Target, a gp53-like domain-containing protein from Negativicoccus succinicivorans (possibly a single domain of it): MFQWGCVPLYSTRVSKTKTGYFPMTFPSSCYNVSVTAYGPNSTSGDKDDWYLHVTSFSRSSVTVVVASPSSDKFVDTSGAYFYYFAIGM

Starting design, an 89-residue minibinder: DEVEELSKAMGKDYIELIKQFIKENGKAPSDKDKGDIFMKVMAKNSHRLKEYLEELVRLHRRTLRENGVDEDEVKLQVEPYIPMFRLAQ

Folding the sequences together gives this model.
């Protein structure tokens, strides 16, 4: 099965993690999820201000964390999204 | 379910393109290569995706709501499907 989606990243004030839910739960397992950041930082050349990292995925979801090369603070992901595609059976 | 069957067919297409990539290049695809392969799978199946867009969106909204995603975010997650499928026309 092949599933994809787009998830907004808008809340760095509440949590640096975000979970996207697949349209369908994989009947057996999710083998791989690929994510791509999209938004102001990825288009302005300021991508070094924050990165996405997949922390986990399941039969039904993917969770990412927003990380910064600077450890010291607020990461503004307003107007940013991540796209994912998931493969499983 | 017709959406599930399309998802399975696209999953088979993706795996075949990944296998072909490894065979031709002697290495695993990068995240960029996986994105390019994703776009090929979308284009190959575009005629079927157009027919099922409304059902796919409806199914995804249901799943998001069942997982407690608020309605404003549900809207943001499903709106990108529409432009993606119209570009495949």
């Amino acid at each position: 099965m092949f599933q994809w989606g787009c998830v907004p990243l808008y809340s760095t004030r509440v949590s640096k993690t975000k979970t996207g839910y697949f349209p369908m739960t994989f009947p057996s397992s999710c083998y791989n999820v690929s994510v791509t950041a999209y938004g102001p930082n990825s288009t302005s050349g300021d991508k070094d201000d924050w990165y996405l990292h997949v922390t986990s995925f399941s039969r039904s979801s993917v969770t990412v964390v927003v990380a910064s090369p600077s450890s010291d603070k607020f990461v503004d992901t307003s107007g940013a999204y991540f796209y994912y595609f998931a493969i499983g059976m | 379910d017709e959406v599930e069957e399309l998802s399975k067919a696209m999953g088979k297409d993706y795996i075949e393109l990944i296998k072909q990539f490894i065979k031709e290049n002697g290495k695993a695809p990068s995240d960029k290569d996986k994105g390019d392969i994703f776009m090929k799978v979308m284009a190959k199946n575009s005629h079927r995706l157009k027919e099922y867009l409304e059902e796919l969106v409806r199914l995804h909204r249901r799943t998001l709501r069942e997982n407690g995603v608020d309605e404003d975010e549900v809207k943001l997650q499903v709106e990108p499907y529409i432009p993606m499928f119209r570009l495949a026309q």

The site is built mostly from strands, including the target's M1 to P8, K18, Y21, Y83, F85 and I87, with loops contributing Y10, P23 and M24. Three binder helices lie against it. Helix 1 sits by M1 and F2, helix 2 runs past W4 to Y21 and P23, and helix 3 follows the strand from W4 to P8. All structures and binding outcomes here are computed, with no affinity measurements behind them.

Each variant is compared with the parent sequence, the best design so far. Mutations always refer to the binder.

We begin with V3I/Y14F/F38P. V3 touches the target's M24, while Y14 and F38 share its F2 and F85, with Y14 also reaching I87 and F38 reaching W4. The variant ranks about level, so the parent stays. I3 keeps M24, F14 lets go of F85, and P38 loses W4. New contacts from binder M42 to F2 and L59 to P23 may make up the difference.

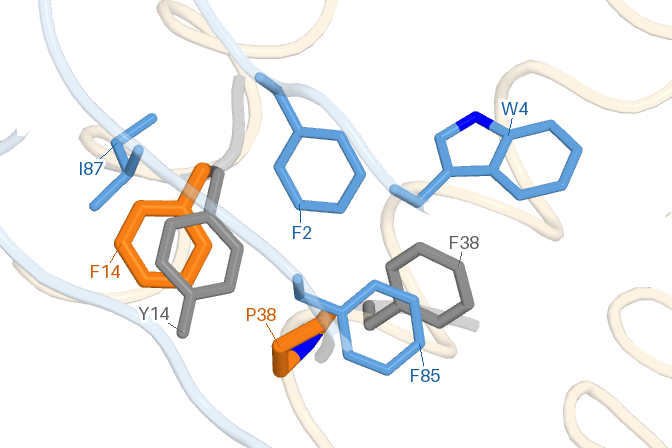
F38P and Y14F beside target F2, W4, F85 and I87, with old side chains gray, new ones orange and target residues blue. Each close-up shows one of several predicted models, with close polar atoms joined by dashes; some don't hold up in repeat predictions, and the text doesn't count them.

V3F/T63L changes V3, next to target M24, and T63, which rests against target P23 and hydrogen-bonds to its backbone. Computed binding drops sharply, and the variant is discarded. No reliable binding arrangement emerges. Leucine cannot make threonine's hydrogen bond and both replacements add bulk, so either could be responsible.

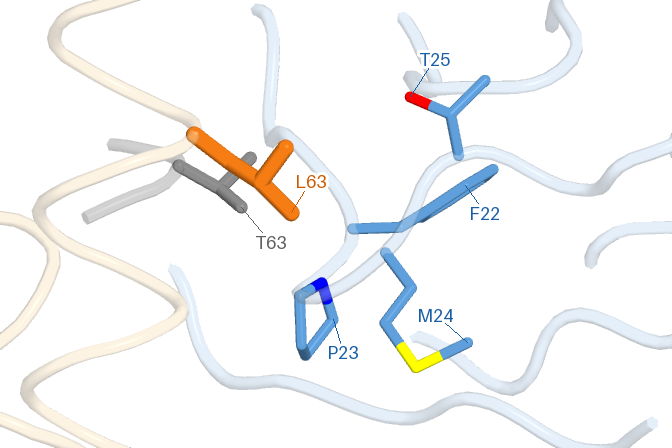
T63L near target F22, P23, M24 and T25.

In E4M/P80L, the outgoing glutamate lies against target M1 and M24, and the proline touches C6. This pair is predicted to strengthen binding and becomes the parent sequence. M4 keeps both methionine neighbors, while L80 holds C6 and adds the target's Y81. A nonpolar side chain probably suits those methionines better than a charge, and leucine may favor helix 3, but the two effects cannot be separated.

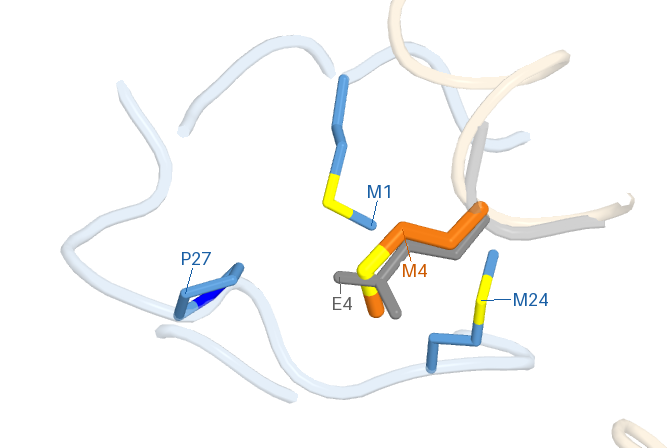
E4M with target M1, M24 and P27.

Y14L/F38Y alters Y14, now touching target F2 and I87, and F38, touching target F2, W4 and F85. Computed binding holds steady, and neither mutation is kept. L14 has the same partners as the tyrosine. Y38 gains a hydrogen bond to target S34 but loses W4, as does binder L56, while M42 picks up target F85. The gains and losses appear to cancel.

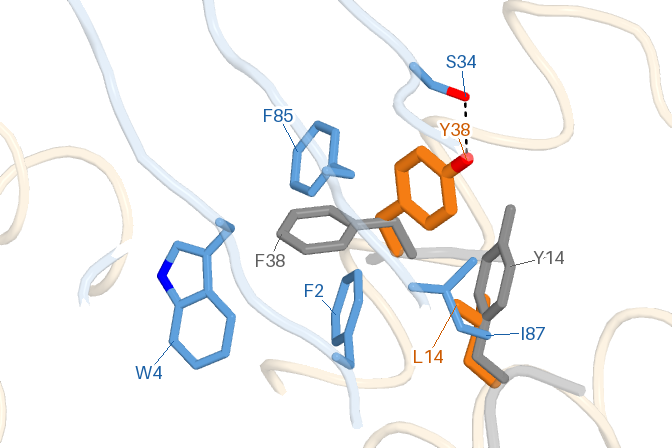
F38Y and Y14L among target F2, W4, S34, F85 and I87.

F38W/M42D replaces two residues that touch target W4, with F38 also covering the target's F2 and F85. The variant ranks far lower and is dropped. Its position on the target is too uncertain to assign contacts. Burying aspartate against a tryptophan is likely costly, though the larger ring at 38 could also crowd the site.

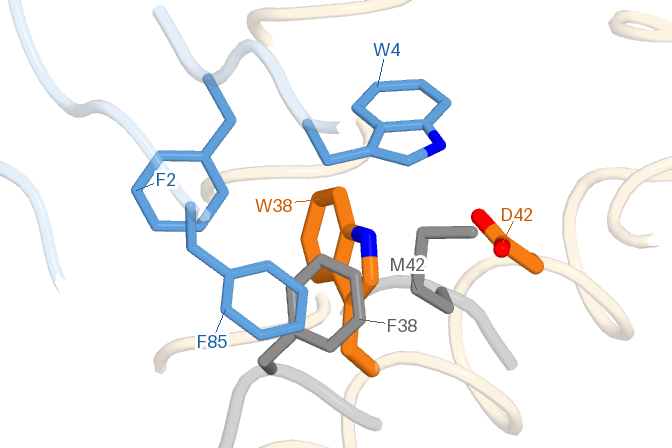
F38W and M42D around target F2, W4 and F85.

Next is S7V/L80F. S7 hydrogen-bonds to the backbone of target F2, including a bond from its own backbone, and L80 touches target C6 and Y81. The ranking is essentially unchanged, leaving the parent in place. V7 retains the backbone-to-backbone bond and trades the other for contact with M1 and M24. F80 keeps C6 and exchanges the target's Y81 for G5 and Y83. Both positions seem to accept other hydrophobic shapes.

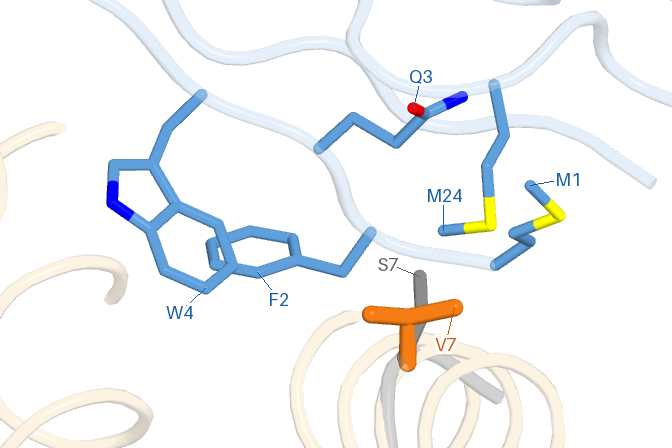
S7V alongside target M1, F2, Q3, W4 and M24.

S7L/G11A/H60L again changes the serine bonded to target F2. It also replaces G11, which only grazes M1, F2 and I87, and H60, which touches P23 and hydrogen-bonds to the backbone of Y21. The trio is expected to enhance affinity greatly, and all three mutations carry forward.

L7 preserves the backbone bond to F2 and reaches M1 and W4, A11 meets M1, and L60 stays on P23 without the histidine's hydrogen bond. Elsewhere, binder L59 takes over contact with P23 from L56, and binder Y81 gains G5 while losing its bond to the W4 backbone. Better nonpolar burial plausibly outweighs the lost hydrogen bonds, and alanine favors a helix more than glycine does. No single mutation can claim the credit.

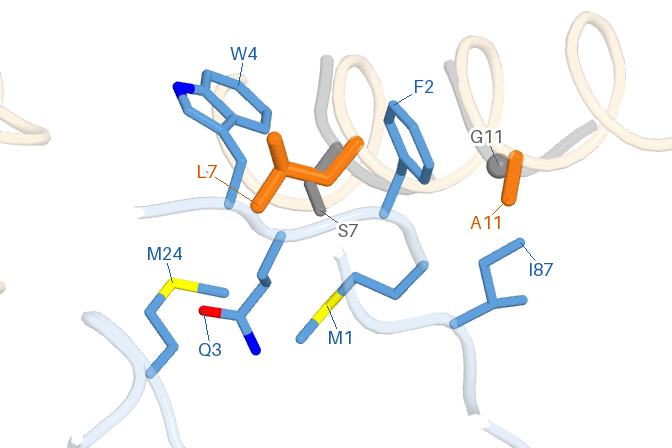
S7L and G11A with target M1, F2, Q3, W4, M24 and I87.

In K34L/L80F/Y81E, K34 has only a glancing contact with target S34 and F85, and L80 touches target C6 and Y81. The binder's own Y81 covers W4, G5 and P23. Computed binding goes down steeply, so the parent remains. The variant has no dependable placement. Since F80 was tolerated earlier, the likeliest culprit is Y81E, which puts a charge on a nonpolar patch, although K34L may contribute.

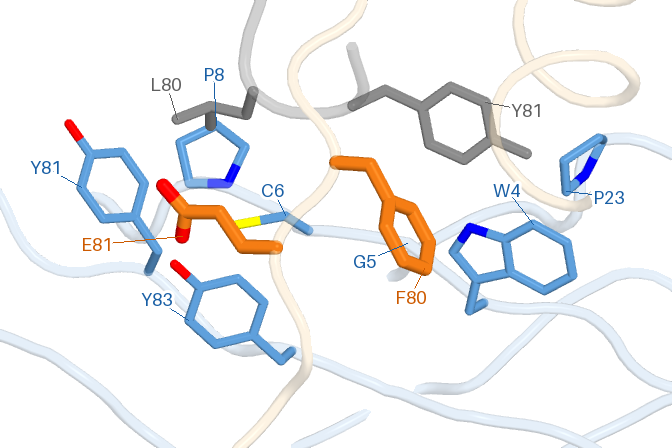
Y81E and L80F, overlaid on the parent's pose, near target W4, G5, C6, P8, P23, Y81 and Y83.

Y14K/L64F/L76Y makes a change in each helix. Y14 touches target F2, F85 and I87, L64 touches Y21, and L76 touches P8. The combination is predicted to weaken binding severely and is set aside. No trustworthy complex is found. Lysine may fit poorly where phenylalanine and leucine were accepted, or the new rings at 64 and 76 may be too large.

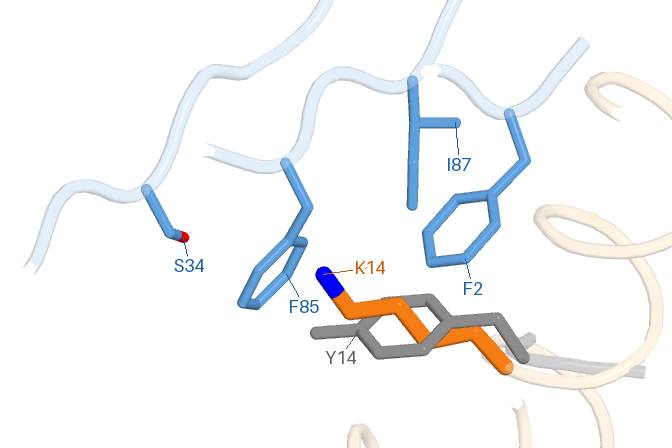
Y14K, overlaid on the parent's pose, beside target F2, S34, F85 and I87.

F85T replaces the binder's phenylalanine that leans against target W4. It ranks higher and joins the parent sequence. T85 now hydrogen-bonds to W4, and as the only mutation it earns the credit. Tryptophan carries a polar NH on its otherwise greasy ring. With other binder residues already covering W4, a small hydrogen-bond partner may be worth more than another aromatic.

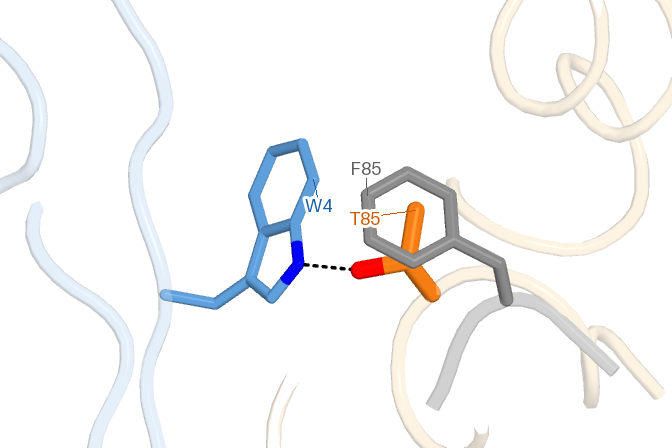
F85T next to target W4.

M42E/L80K/M84V changes M42 on target W4, L80 on target C6 and Y81, and M84, which spans W4, G5, C6 and Y83. A large fall in computed binding rules it out. The binder cannot be placed with any certainty. New charges on mostly nonpolar surface are a likely cause, echoing M42D, and valine may be too short to replace methionine's reach.

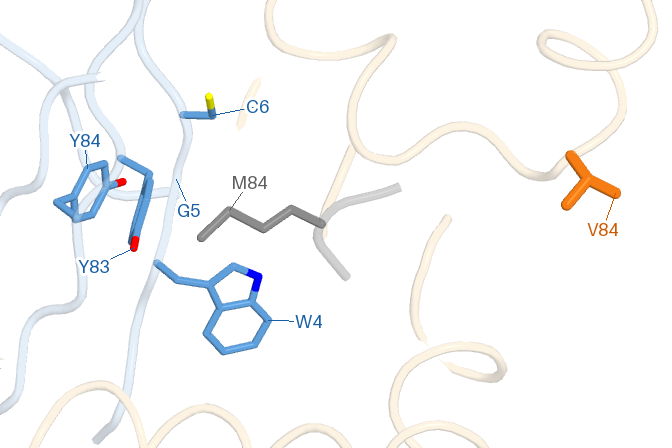
M84V, overlaid on the parent's pose, by target W4, G5, C6, Y83 and Y84.

In A11V/L59P/E73Q, A11 touches target M1, and L59 touches P23 and M24. E73 lies against P8 and Y10, hydrogen-bonds to Y10 and forms a salt bridge with K18. The variant ranks far below the parent and is not kept. Its binding geometry is unresolved. Proline could disrupt helix 2, glutamine lacks the charge for a salt bridge, and valine may crowd position 11.

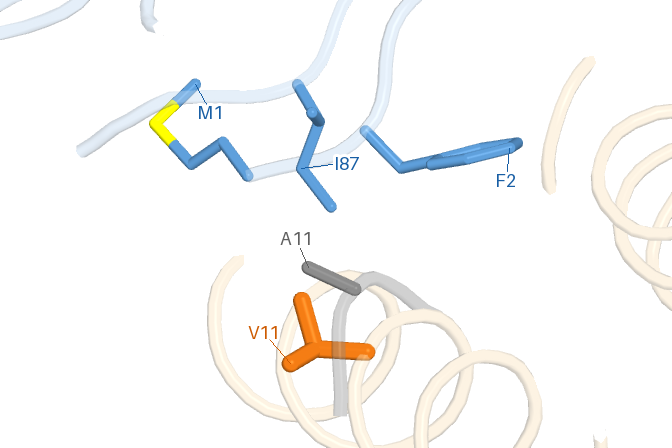
A11V, overlaid on the parent's pose, near target M1, F2 and I87.

M4F puts a ring in place of the methionine touching target M1 and M24. Predicted binding is about the same, so M4 stays. F4 keeps both neighbors and extends to P27. There is evidently room here, but the added contact brings no clear benefit.

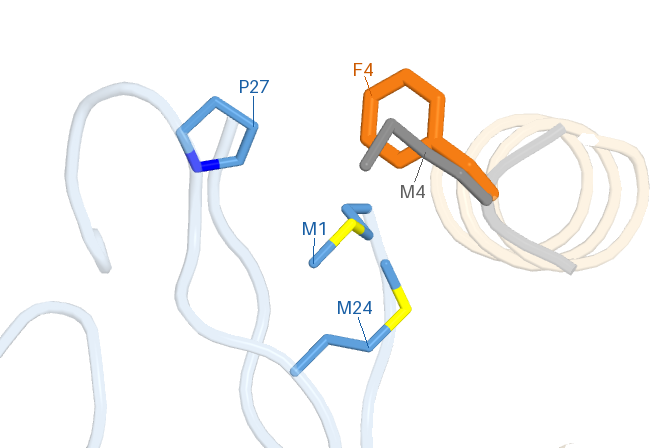
M4F with target M1, M24 and P27.

L56I/L76H/T85K changes L56 on target W4, L76 on P8, and the threonine hydrogen-bonded to W4. It is expected to reduce affinity, and the parent is retained. I56 shifts to P23, H76 keeps P8 and adds a hydrogen bond to Y10, and K85 makes no lasting target contact. Binder Y81 gains a hydrogen bond to W4 but leaves P23. The new bonds apparently fail to compensate for what positions 56 and 85 give up.

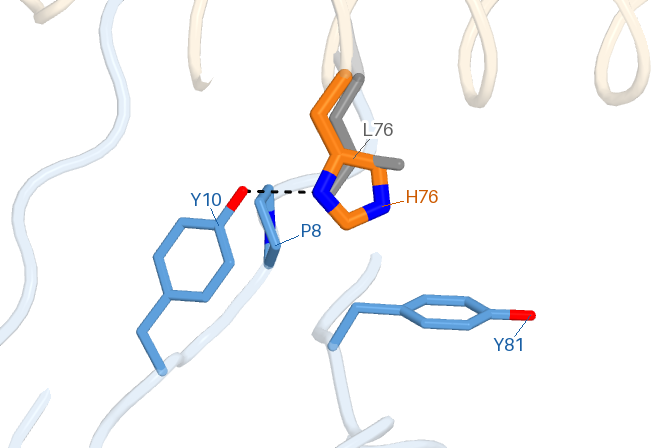
L76H beside target P8, Y10 and Y81.

E73V swaps the glutamate that touches target P8, hydrogen-bonds to Y10 and pairs with K18. Computed binding goes down dramatically, and E73 stays. No convincing bound structure remains. Valine can supply neither polar interaction, which suggests that these anchor helix 3. Losing the charge may also have hurt the variant containing E73Q.

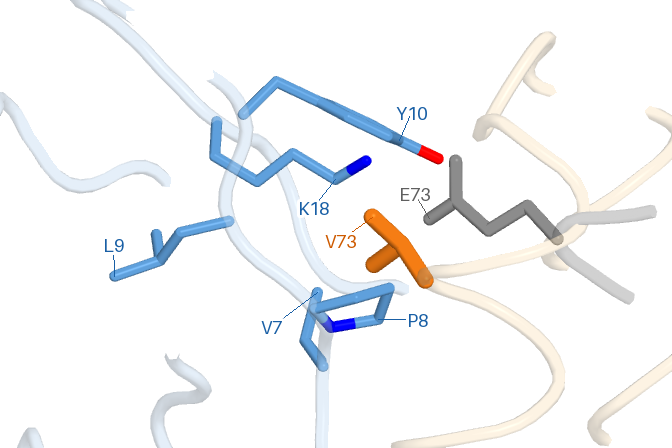
E73V, overlaid on the parent's pose, near target V7, P8, L9, Y10 and K18.

T63F replaces the threonine hydrogen-bonded to the backbone of target P23. It ranks much lower and is rejected. F63 touches target Y21, F22 and S60, but the bond is gone. Together with the earlier variant containing T63L, this suggests that the spot needs a small polar side chain more than added hydrophobic surface.

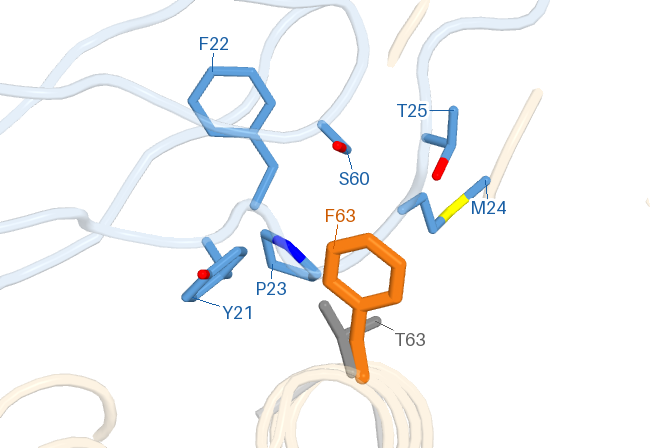
T63F among target Y21, F22, P23, M24, T25 and S60.

The best design carries E4M/S7L/G11A/H60L/P80L/F85T. It ranks far above the start, and its interface is predicted with confidence.

Final sequence: DEVMELLKAMAKDYIELIKQFIKENGKAPSDKDKGDIFMKVMAKNSHRLKEYLEELVRLLRRTLRENGVDEDEVKLQVELYIPMTRLAQ

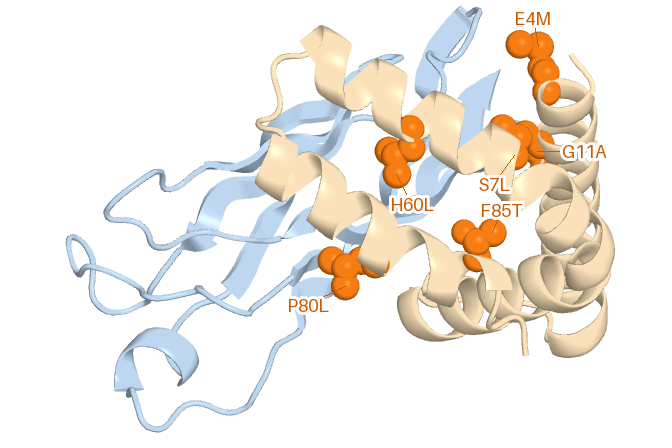
The final complex, with the target pale blue, the binder pale orange and side chains that differ from the start as orange spheres.

The predictions favor a binder that wraps the target's F2 and W4 in nonpolar side chains, here L7, M10, Y14, F38, M42, L49, L56, Y81 and M84. They also favor M4 and A11 by target M1, L60 on P23 and L80 on C6, although these arrived in groups. Positions 4, 14, 38 and 80 accept some variety, but extra contacts alone do not raise the ranking.

The polar contacts to preserve are E73 with target Y10 and K18, T63 with the P23 backbone, and T85 with W4, each supported by a single-mutation comparison. Position 7 also keeps its backbone bond to F2 as serine, valine or leucine. Avoid bulky hydrophobes at 63 and loss of the acid at 73. On weaker evidence from combined mutations, avoid charges at binder positions 14, 42, 80, 81 and 85, and proline at 59.